# Designing a nanobody against 4a-hydroxytetrahydrobiopterin dehydratase

The target is 4a-hydroxytetrahydrobiopterin dehydratase from Alphaproteobacteria, and the binder is a nanobody. Residues are numbered straight along each chain shown.

Target sequence: MESGSSSVLPPGWSGDERRIAKIFTFASFPQAIAFMVEVAFFCEAANHHPDWTNTYRRVSVELTTHDAGRVTEKDLRLARHMDEVHGRLTGR

Starting binder, the first parent sequence: QVQLQESGGGVVGPGGSLRLACAFSGRTISEYNMAWFRQTPGEERDFVAAISRTGGIISYGDFVEGRFTITRDNAKNTVNLQMNFLKPEDTADYYCAARHHNGGVFQYPYWGQGTQVTVSS

Structure prediction before any mutation:
């Protein structure tokens, strides 16, 4: 009918059609690094990479599909993977 | 300038429903991402829901658990929050907030005055 379909973001993510973002917090700096390393393998396999920054125990993440100029399913899959890794590493 | 005014708050019993509305004026709402937040006295503000300027991206706070639905009507310059299956812990002041889609990605510079929702047991 109408092209009013919407994507409901995973919990903790915020954003709009141009990009989505989340800040992940960890118990230690090594744990934050372990998160980034584990996610990096997924990124390489998917050929899709985040714009992210590590500051001590935090990893700030922004996701978008640059050649599309918007959020796509690639961004949503990566977001879900990051949540999964974070939950496993932090016991949540 | 952008102005936001909430309405629709009130007193309801547990399990009841309320529909909040946010009237947006001063600019065209279609250029703004809109959100609802809530706050109880002495606590930090909780994220409730957000909807992007086109309605294509929607997010909810964890406590919503499928009970609330955010919608927007750009032609009427409004955003609504349908709240169902209300619980006493949903008692709070509810605020509408706005950010321009070109502005800071997760900063909401514009806020309404709030509307009180009370769920009495």
């Amino acid at each position: 009918m109408e092209s009013g379909s919407s994507s409901v973001l995973p919990p903790g993510w915020s954003g709009d059609e141009r990009r989505i973002a989340k800040i992940f917090t960890f118990a230690s700096f090594p744990q934050a690094i372990a998160f980034m390393v584990e996610v990096a393998f997924f990124c390489e396999a998917a050929n899709h990479h985040p714009d992210w920054t590590n500051t001590y125990r935090r990893v700030s993440v922004e996701l978008t599909t640059h050649d599309a100029g918007r959020v796509t399913e690639k961004d949503l899959r990566l977001a879900r993977h990051m949540d999964e890794v974070h939950g496993r590493l932090t016991g949540r | 300038q952008v102005q936001l005014q909430e309405s629709g708050g009130g007193v309801v019993g547990p399990g009841g429903s309320l529909r909040l509305a946010c009237a947006f004026s001063g600019r065209t709402i279609s250029e703004y991402n809109m959100a609802w937040f809530r706050q109880t006295p002495g606590e930090e503000r909780d994220f409730v829901a957000a909807i992007s300027r086109t309605g294509g991206i929607i997010s909810y706070g964890d406590f919503v658990e499928g009970r609330f639905t955010i919608t927007r009507d750009n032609a009427k310059n409004t955003v609504n929050l349908q709240m169902n299956f209300l619980k006493p812990e949903d008692t709070a002041d509810y605020y509408c907030a706005a950010r321009h889609h070109n502005g800071g990605v997760f900063q909401y510079p514009y806020w309404g005055q709030g509307t009180q929702v009370t769920v009495s047991s």

Structures and binding changes alike came from a structure prediction model's confidence in the interface; nothing was measured in the lab.

1. If the binder took on serine 52 to glycine and glycine 104 to proline, its engagement with the target was predicted to be enhanced. Ser52, in CDR2, had packed on the target's Asp16 and Glu17 and hydrogen-bonded to Glu17. Gly52 gave up nearly all of that, but the backbones of binder Arg53 and Gly55 gained hydrogen bonds to Glu17. Residue 104, in CDR3, had no steady contact before or after. Perhaps the smaller residue let the loop sit closer, though the two edits were not separated. Both were carried forward.

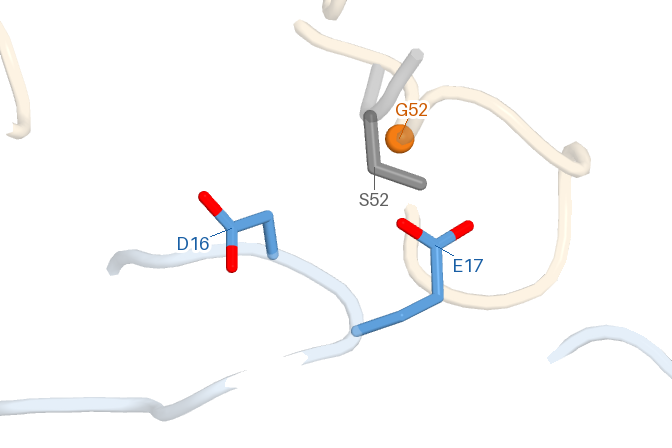
Close-up of serine 52 to glycine, with the old side chain in gray, the new one in orange and the target's Asp16 and Glu17 in blue. Only one of the repeated predictions is pictured each time, with dashes for its possible hydrogen bonds; the discussion ignores those that don't recur across predictions.

2. Against the parent sequence, asparagine 33 to threonine with glycine 56 to leucine likely lost on binding. In CDR1, Thr33 kept the hydrogen bond to the target's Asp16 but not the packing against it. In CDR2, Leu56 kept its backbone bonds to the target's Ser7 and Glu17 and added packing on Ser5 and Glu17. Binder Phe106 lost its packing on the target's Gly15. The contacts were mixed and do not settle which edit did the harm. The parent stayed as it was.

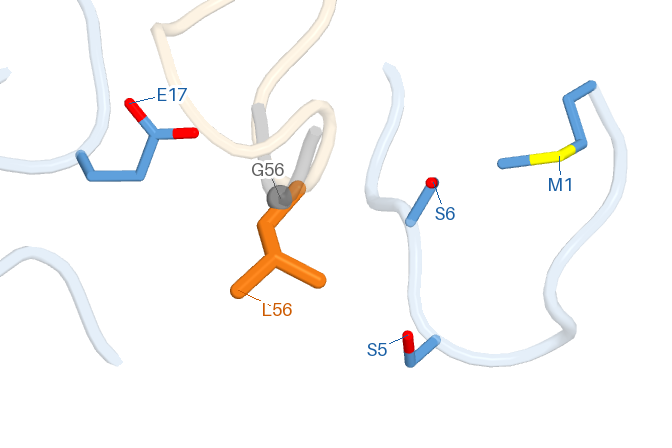
Close-up of glycine 56 to leucine, with the target's Met1, Ser5, Ser6 and Glu17.

3. It was the variant with isoleucine 57 to asparagine, serine 59 to asparagine and phenylalanine 106 to leucine that was assessed next, and its predicted binding was far weaker than the parent's. Ile57 had packed on the target's Leu9, Asp16, Glu17 and Val71, Ser59 on Leu9, and Phe106 on Ser14 and Gly15. The model could not place the variant reliably, so there are no new contacts to compare. A polar amide in place of Ile57 probably suited Leu9 and Val71 poorly. The parent was kept.

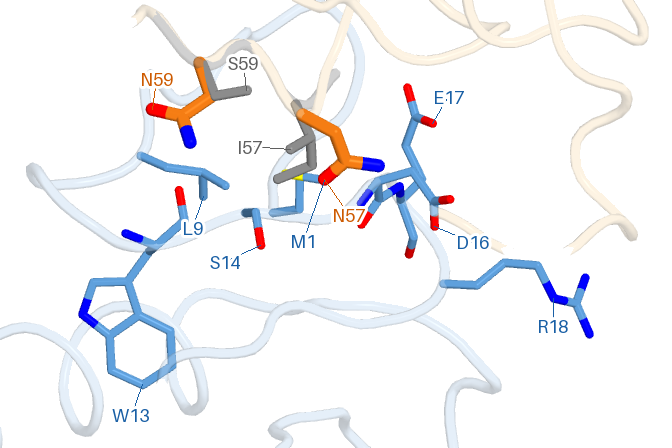
Close-up of isoleucine 57 and serine 59 to asparagine, laid onto the earlier design's pose, with the target's Met1, Leu9, Trp13, Ser14, Asp16, Glu17 and Arg18.

4. The next variant changed glycine 52 to leucine and phenylalanine 106 to tyrosine, and the predicted verdict was strongly destabilizing for binding. Gly52 had only grazed the target's Glu17, while Phe106 had packed on Ser14 and Gly15. With no trustworthy pose, the cause stays open. Leucine's bulk at 52 may have been hard to fit, and tyrosine brought a hydroxyl to a spot held by a plain aromatic ring. Neither edit was kept.

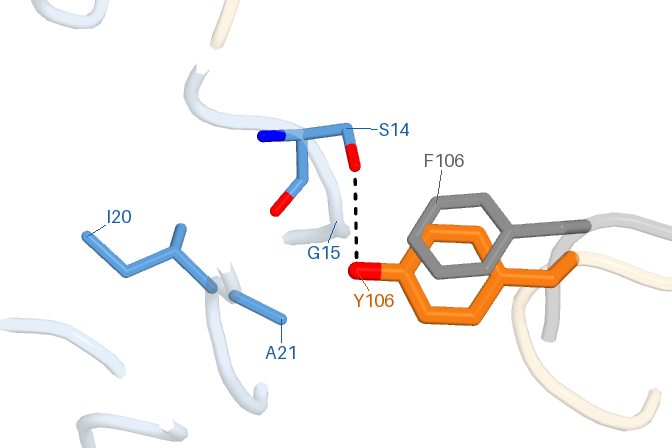
Close-up of phenylalanine 106 to tyrosine, with the target's Ser14, Gly15, Ile20 and Ala21.

5. A binder with isoleucine 58 to asparagine and arginine 99 to leucine was predicted to be a much weaker hit than the parent sequence. Ile58, in CDR2, had packed on the target's Val8 while its backbone bonded to Ser7 and Leu9. Arg99, in CDR3, had formed a salt bridge with the target's Asp16. Leucine has no charge to offer Asp16, and asparagine is a poorer match for Val8, so either loss could have contributed. The predicted complex was too uncertain to show more, and the parent stood.

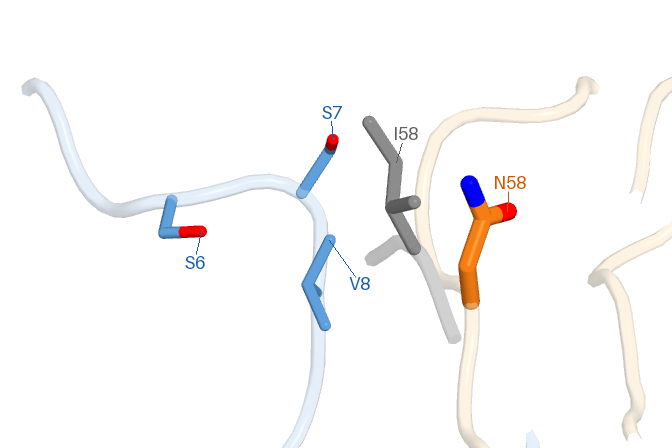
Close-up of isoleucine 58 to asparagine, with the target's Ser6, Ser7 and Val8.

6. The variant with asparagine 33 to glutamate, glycine 56 to histidine and phenylalanine 106 to isoleucine engaged the target far less strongly than the parent did, by prediction. Asn33 had hydrogen-bonded to the target's Asp16, Gly56 had made backbone bonds to Ser7 and Glu17, and Phe106 had packed on Ser14 and Gly15. No dependable pose emerged. Glutamate facing Asp16 would set two negative charges against each other, a likely part of the trouble. All three edits were dropped.

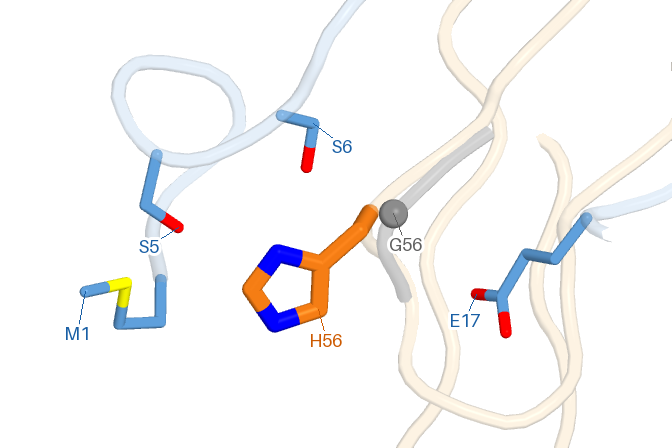
Close-up of glycine 56 to histidine, with the target's Met1, Ser5, Ser6 and Glu17.

7. If the binder took on glycine 55 to histidine, isoleucine 57 to lysine and phenylalanine 106 to tyrosine, its engagement with the target was predicted to be severely impaired. Gly55 had bonded through its backbone to the target's Ser6 and Glu17, and Ile57 had packed on Leu9, Asp16, Glu17 and Val71. Lysine could have met the acids, but it would probably have sat badly against Leu9 and Val71. The new arrangement could not be read with confidence, and the parent remained.

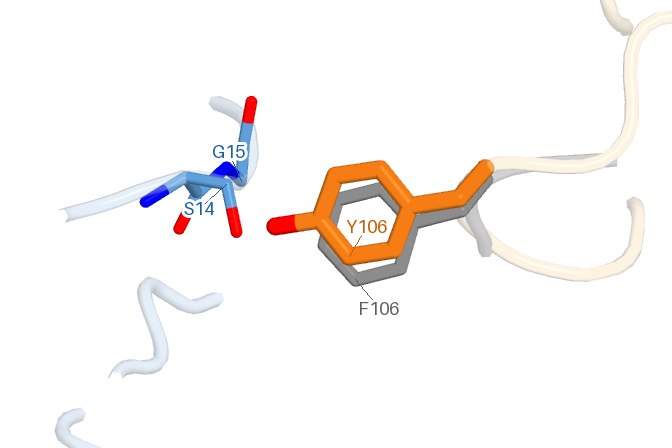
Close-up of phenylalanine 106 to tyrosine, laid onto the earlier design's pose, with the target's Ser14 and Gly15.

8. Against the parent sequence, threonine 54 to isoleucine with isoleucine 57 to threonine likely lost heavily on binding. Thr54 had bonded to the target's Glu17 through both side chain and backbone, while Ile57 had packed on Leu9, Asp16, Glu17 and Val71. Isoleucine cannot supply a side-chain hydrogen bond to Glu17, and threonine offers less nonpolar surface at 57. That is a reasonable inference, but the model gave no reliable view of the result. The parent was unchanged.

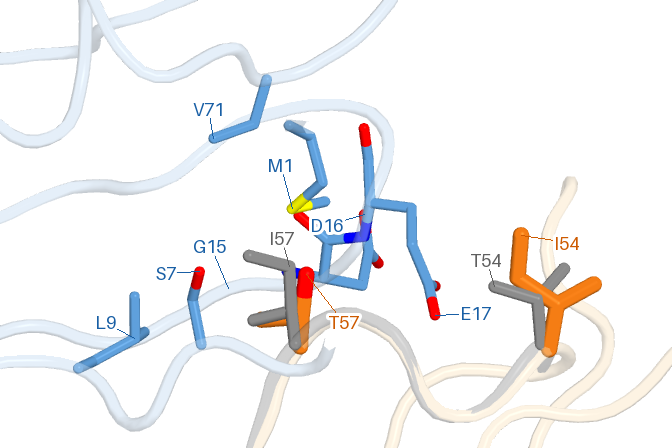
Close-up of threonine 54 to isoleucine and isoleucine 57 to threonine, laid onto the earlier design's pose, with the target's Met1, Ser7, Leu9, Gly15, Asp16, Glu17 and Val71.

9. It was the variant with asparagine 33 to serine, arginine 53 to leucine and glycine 56 to leucine that came next, and its predicted binding was stronger than the parent's. Ser33 kept the hydrogen bond to the target's Asp16. Leu53 packed on Asp16 and kept its backbone bond to Glu17; Leu56 packed on Gly4 and Glu17 and kept its backbone bonds to Ser7 and Glu17. Binder His101 also gained contacts with the target's Arg18 and Arg19. The added leucine surface may have helped, though no edit was tested alone. All three joined the parent.

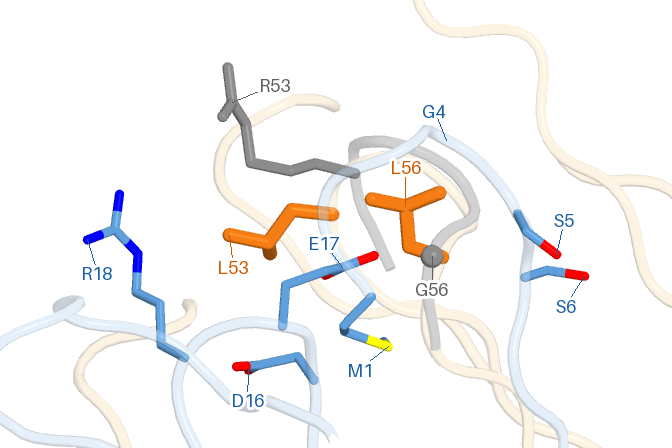
Close-up of arginine 53 and glycine 56 to leucine, with the target's Met1, Gly4, Ser5, Ser6, Asp16, Glu17 and Arg18.

10. The next variant changed glycine 103 to arginine and proline 109 to serine, and the predicted verdict was stabilizing for binding. Both residues lie in CDR3. Residue 103 bonded to the target's Arg19 through its backbone before and after, and residue 109 had no steady contact either way. The contacts therefore do not explain the gain. Both edits entered the parent sequence.

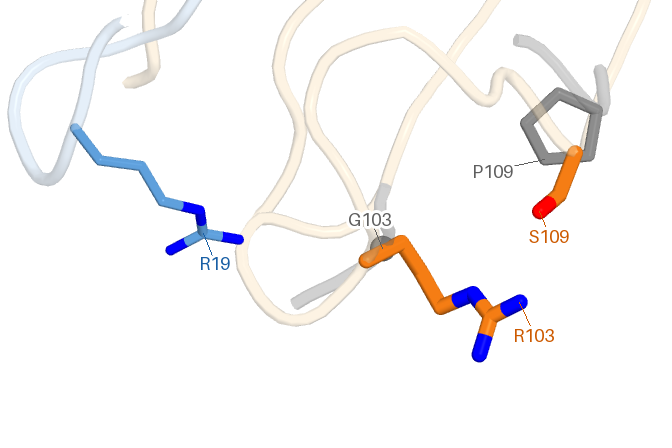
Close-up of glycine 103 to arginine and proline 109 to serine, with the target's Arg19.

11. A binder with glycine 52 to serine and leucine 56 to glycine was predicted to be a far weaker hit than the parent sequence. Ser52 packed on the target's Asp16 and hydrogen-bonded to Glu17, but Gly56 lost leucine's packing on Ser5 and Glu17. Elsewhere, binder Ser33 lost its bond to Asp16, and Leu53 lost its contacts with Asp16 and Glu17. The new serine contacts apparently did not make up for these losses. The edits were discarded.

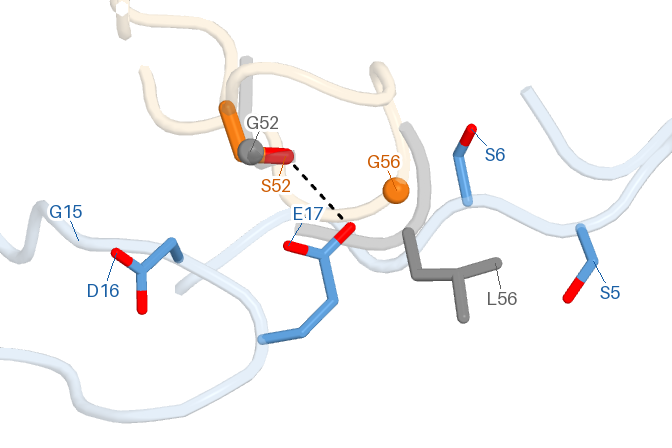
Close-up of glycine 52 to serine and leucine 56 to glycine, with the target's Ser5, Ser6, Gly15, Asp16 and Glu17.

12. The variant with threonine 54 to aspartate and serine 59 to glycine engaged the target less strongly than the parent did, by prediction. Asp54 kept the backbone bond to the target's Glu17 but lost the side-chain one, plausibly because two acids repel. Gly59 only skimmed Leu9, where Ser59 had packed. New bonds from binder Tyr60 and Asp62 to the target's Gly12 did not rescue the ranking. The parent stayed.

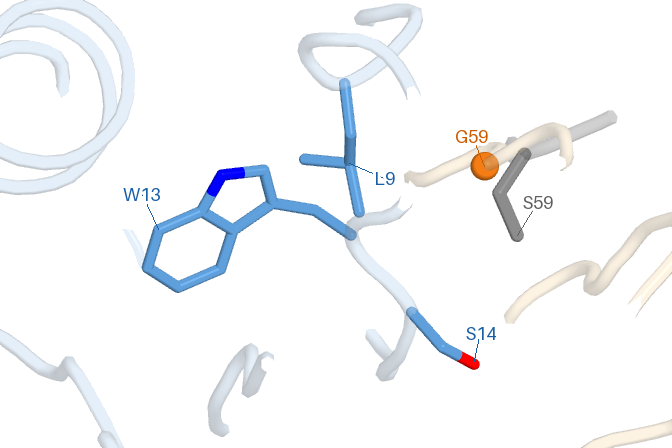
Close-up of serine 59 to glycine, with the target's Leu9, Trp13 and Ser14.

13. If the binder took on serine 33 to asparagine, leucine 53 to isoleucine and asparagine 102 to threonine, its engagement with the target was predicted to be badly impaired. Ser33 had bonded to the target's Asp16, Leu53 had packed there, and Asn102 had just brushed Arg19. These are modest swaps, and the starting binder itself carried Asn33. Without a confident structure, nothing here identifies the culprit. The parent held.

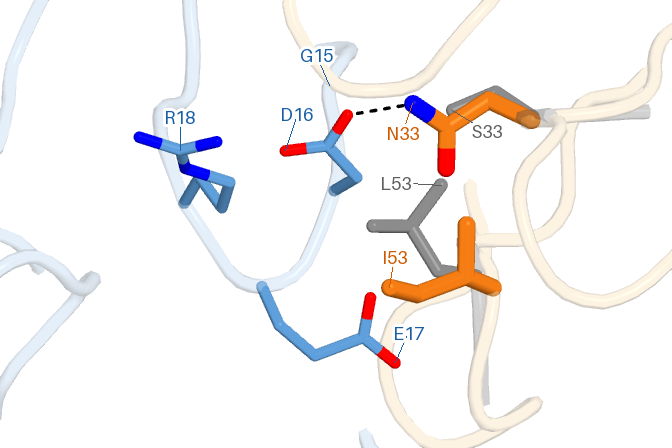
Close-up of serine 33 to asparagine and leucine 53 to isoleucine, with the target's Gly15, Asp16, Glu17 and Arg18.

14. Against the parent sequence, valine 105 to histidine with phenylalanine 106 to threonine likely lost heavily on binding. His105 gained a hydrogen bond to the target's Ser14 but no longer packed on Arg19. Thr106 lost every steady contact, where Phe106 had packed on Ser14, Ala21 and Lys22. Losing the large aromatic surface probably mattered, though the edits came as a pair. Neither was adopted.

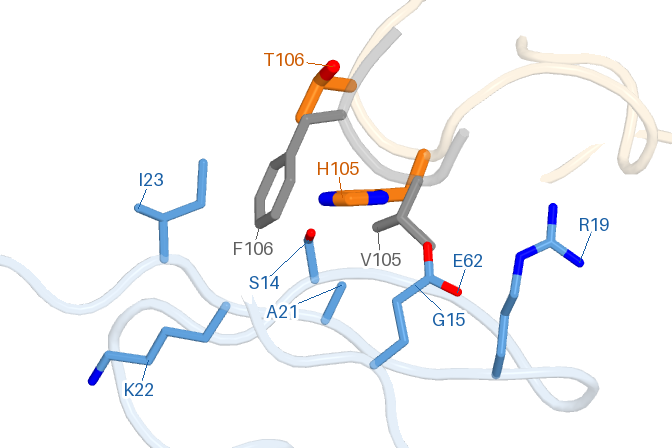
Close-up of valine 105 to histidine and phenylalanine 106 to threonine, with the target's Ser14, Gly15, Arg19, Ala21, Lys22, Ile23 and Glu62.

15. It was the variant with glycine 52 to leucine and isoleucine 58 to arginine that was assessed next, and its predicted binding was far weaker than the parent's. Gly52 had lightly touched the target's Gly15, Asp16 and Glu17, and Ile58 had packed on Val8. A long charged side chain is a poor partner for Val8, which may explain part of the drop. The pose was too doubtful to test that idea, and the parent was retained.

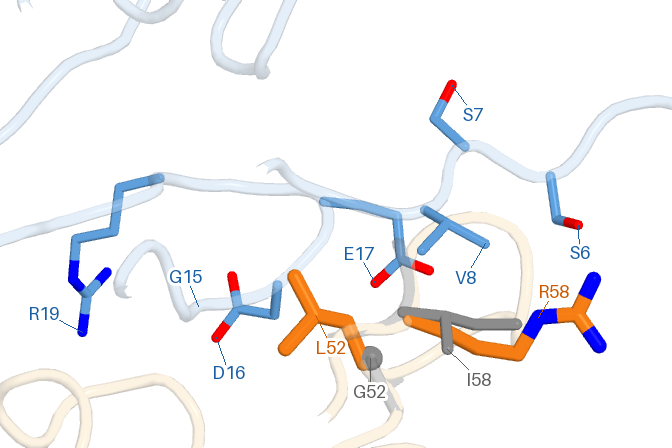
Close-up of glycine 52 to leucine and isoleucine 58 to arginine, laid onto the earlier design's pose, with the target's Ser6, Ser7, Val8, Gly15, Asp16, Glu17 and Arg19.

16. The next variant changed threonine 54 to tyrosine, valine 105 to leucine and phenylalanine 106 to tyrosine, and the predicted verdict was strongly destabilizing for binding. Tyr54 packed on the target's Glu17 but lost the side-chain hydrogen bond. Leu105 still packed well, gaining Ile20 while losing Ser14. Tyr106 made only faint contact with Ser14 and Ala21, so the added hydroxyl may have cost the ring its snug fit. The parent was untouched.

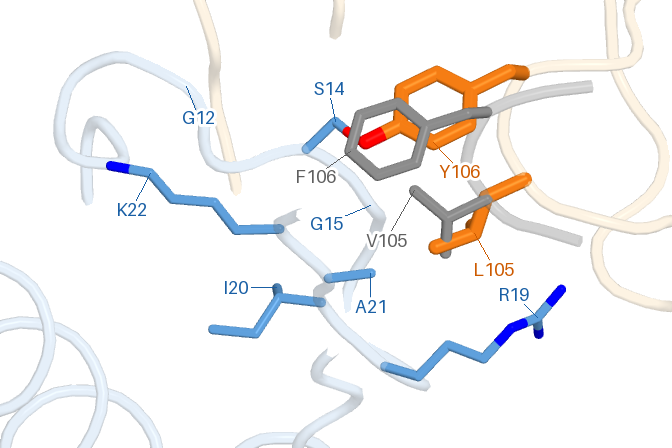
Close-up of valine 105 to leucine and phenylalanine 106 to tyrosine, with the target's Gly12, Ser14, Gly15, Arg19, Ile20, Ala21 and Lys22.

17. A binder with serine 59 to isoleucine, asparagine 102 to serine and valine 105 to isoleucine was predicted to be a far weaker hit than the parent sequence. Yet Ile59 added packing on the target's Trp13 and Ser14 to that on Leu9, Ile105 kept valine's contacts and added Ile20, and residue 102 still just grazed Arg19. The contacts do not account for the drop. More contact was not enough, and the edits were set aside.

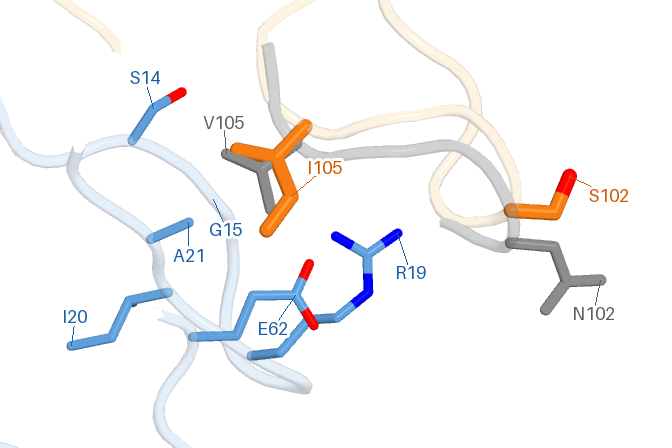
Close-up of asparagine 102 to serine and valine 105 to isoleucine, with the target's Ser14, Gly15, Arg19, Ile20, Ala21 and Glu62.

18. The variant with glycine 55 to lysine, isoleucine 57 to glutamine and isoleucine 58 to valine engaged the target far less strongly than the parent did, by prediction. Gly55 had made a backbone bond to the target's Glu17, Ile57 had packed on Leu9, Asp16 and Glu17, and Ile58 on Val8. Glutamine's polar end probably suited Leu9 less well than isoleucine. No firm pose was available to check, and the parent stood.

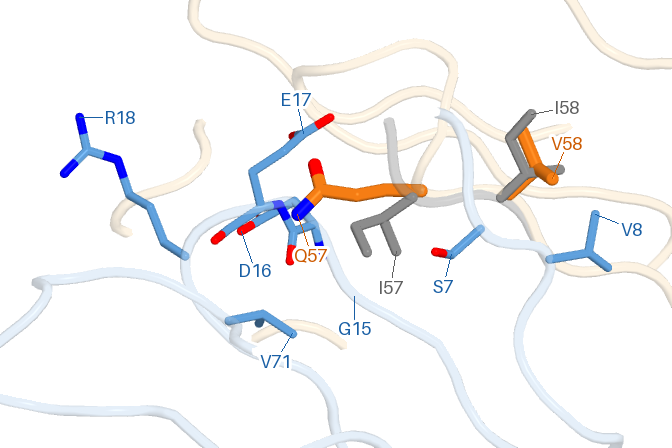
Close-up of isoleucine 57 to glutamine and isoleucine 58 to valine, laid onto the earlier design's pose, with the target's Ser7, Val8, Gly15, Asp16, Glu17, Arg18 and Val71.

The best design overall was the variant with arginine 103 and serine 109, built on the earlier accepted edits. Its predicted binding was far stronger than the starting binder's.

Final binder: QVQLQESGGGVVGPGGSLRLACAFSGRTISEYSMAWFRQTPGEERDFVAAIGLTGLIISYGDFVEGRFTITRDNAKNTVNLQMNFLKPEDTADYYCAARHHNRPVFQYSYWGQGTQVTVSS

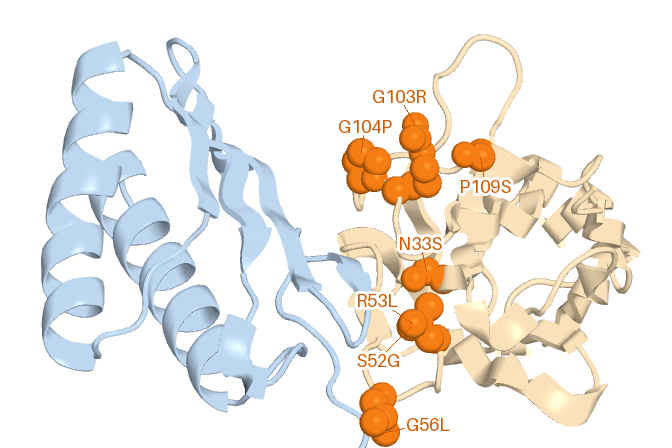
The whole final complex, with the target in pale blue, the binder in pale orange and the side chains that differ from the start as orange spheres.

What this target wants from a binder, as far as the predictions go, is a CDR2 that lies along its Ser5 to Leu9 stretch and reaches Asp16 and Glu17, with CDR3 covering Ser14 to Lys22. The predictions favor isoleucine at binder positions 57 and 58, near the target's Leu9 and Val8; polar or charged replacements there appeared only in losing variants. They favor threonine at 54 for Glu17, glycine at 55, and a small polar residue at 33 for Asp16, with serine in the best design. Arginine 99 supplies a positive charge to Asp16, and its one replacement, leucine, came in a losing pair.

Phenylalanine 106 looks worth keeping: leucine, isoleucine, threonine and tyrosine all fell in losing variants. So did every change tried at serine 59 and valine 105, even those that kept or added packing. Glycine at 52 and leucine at 53 belong to the best design, as does leucine 56, although that last edit also appeared in a losing variant. The things to avoid are extra acids facing Asp16 or Glu17 and polar groups against Val8 and Leu9. Because every variant combined edits, these are leanings for each position, not proofs.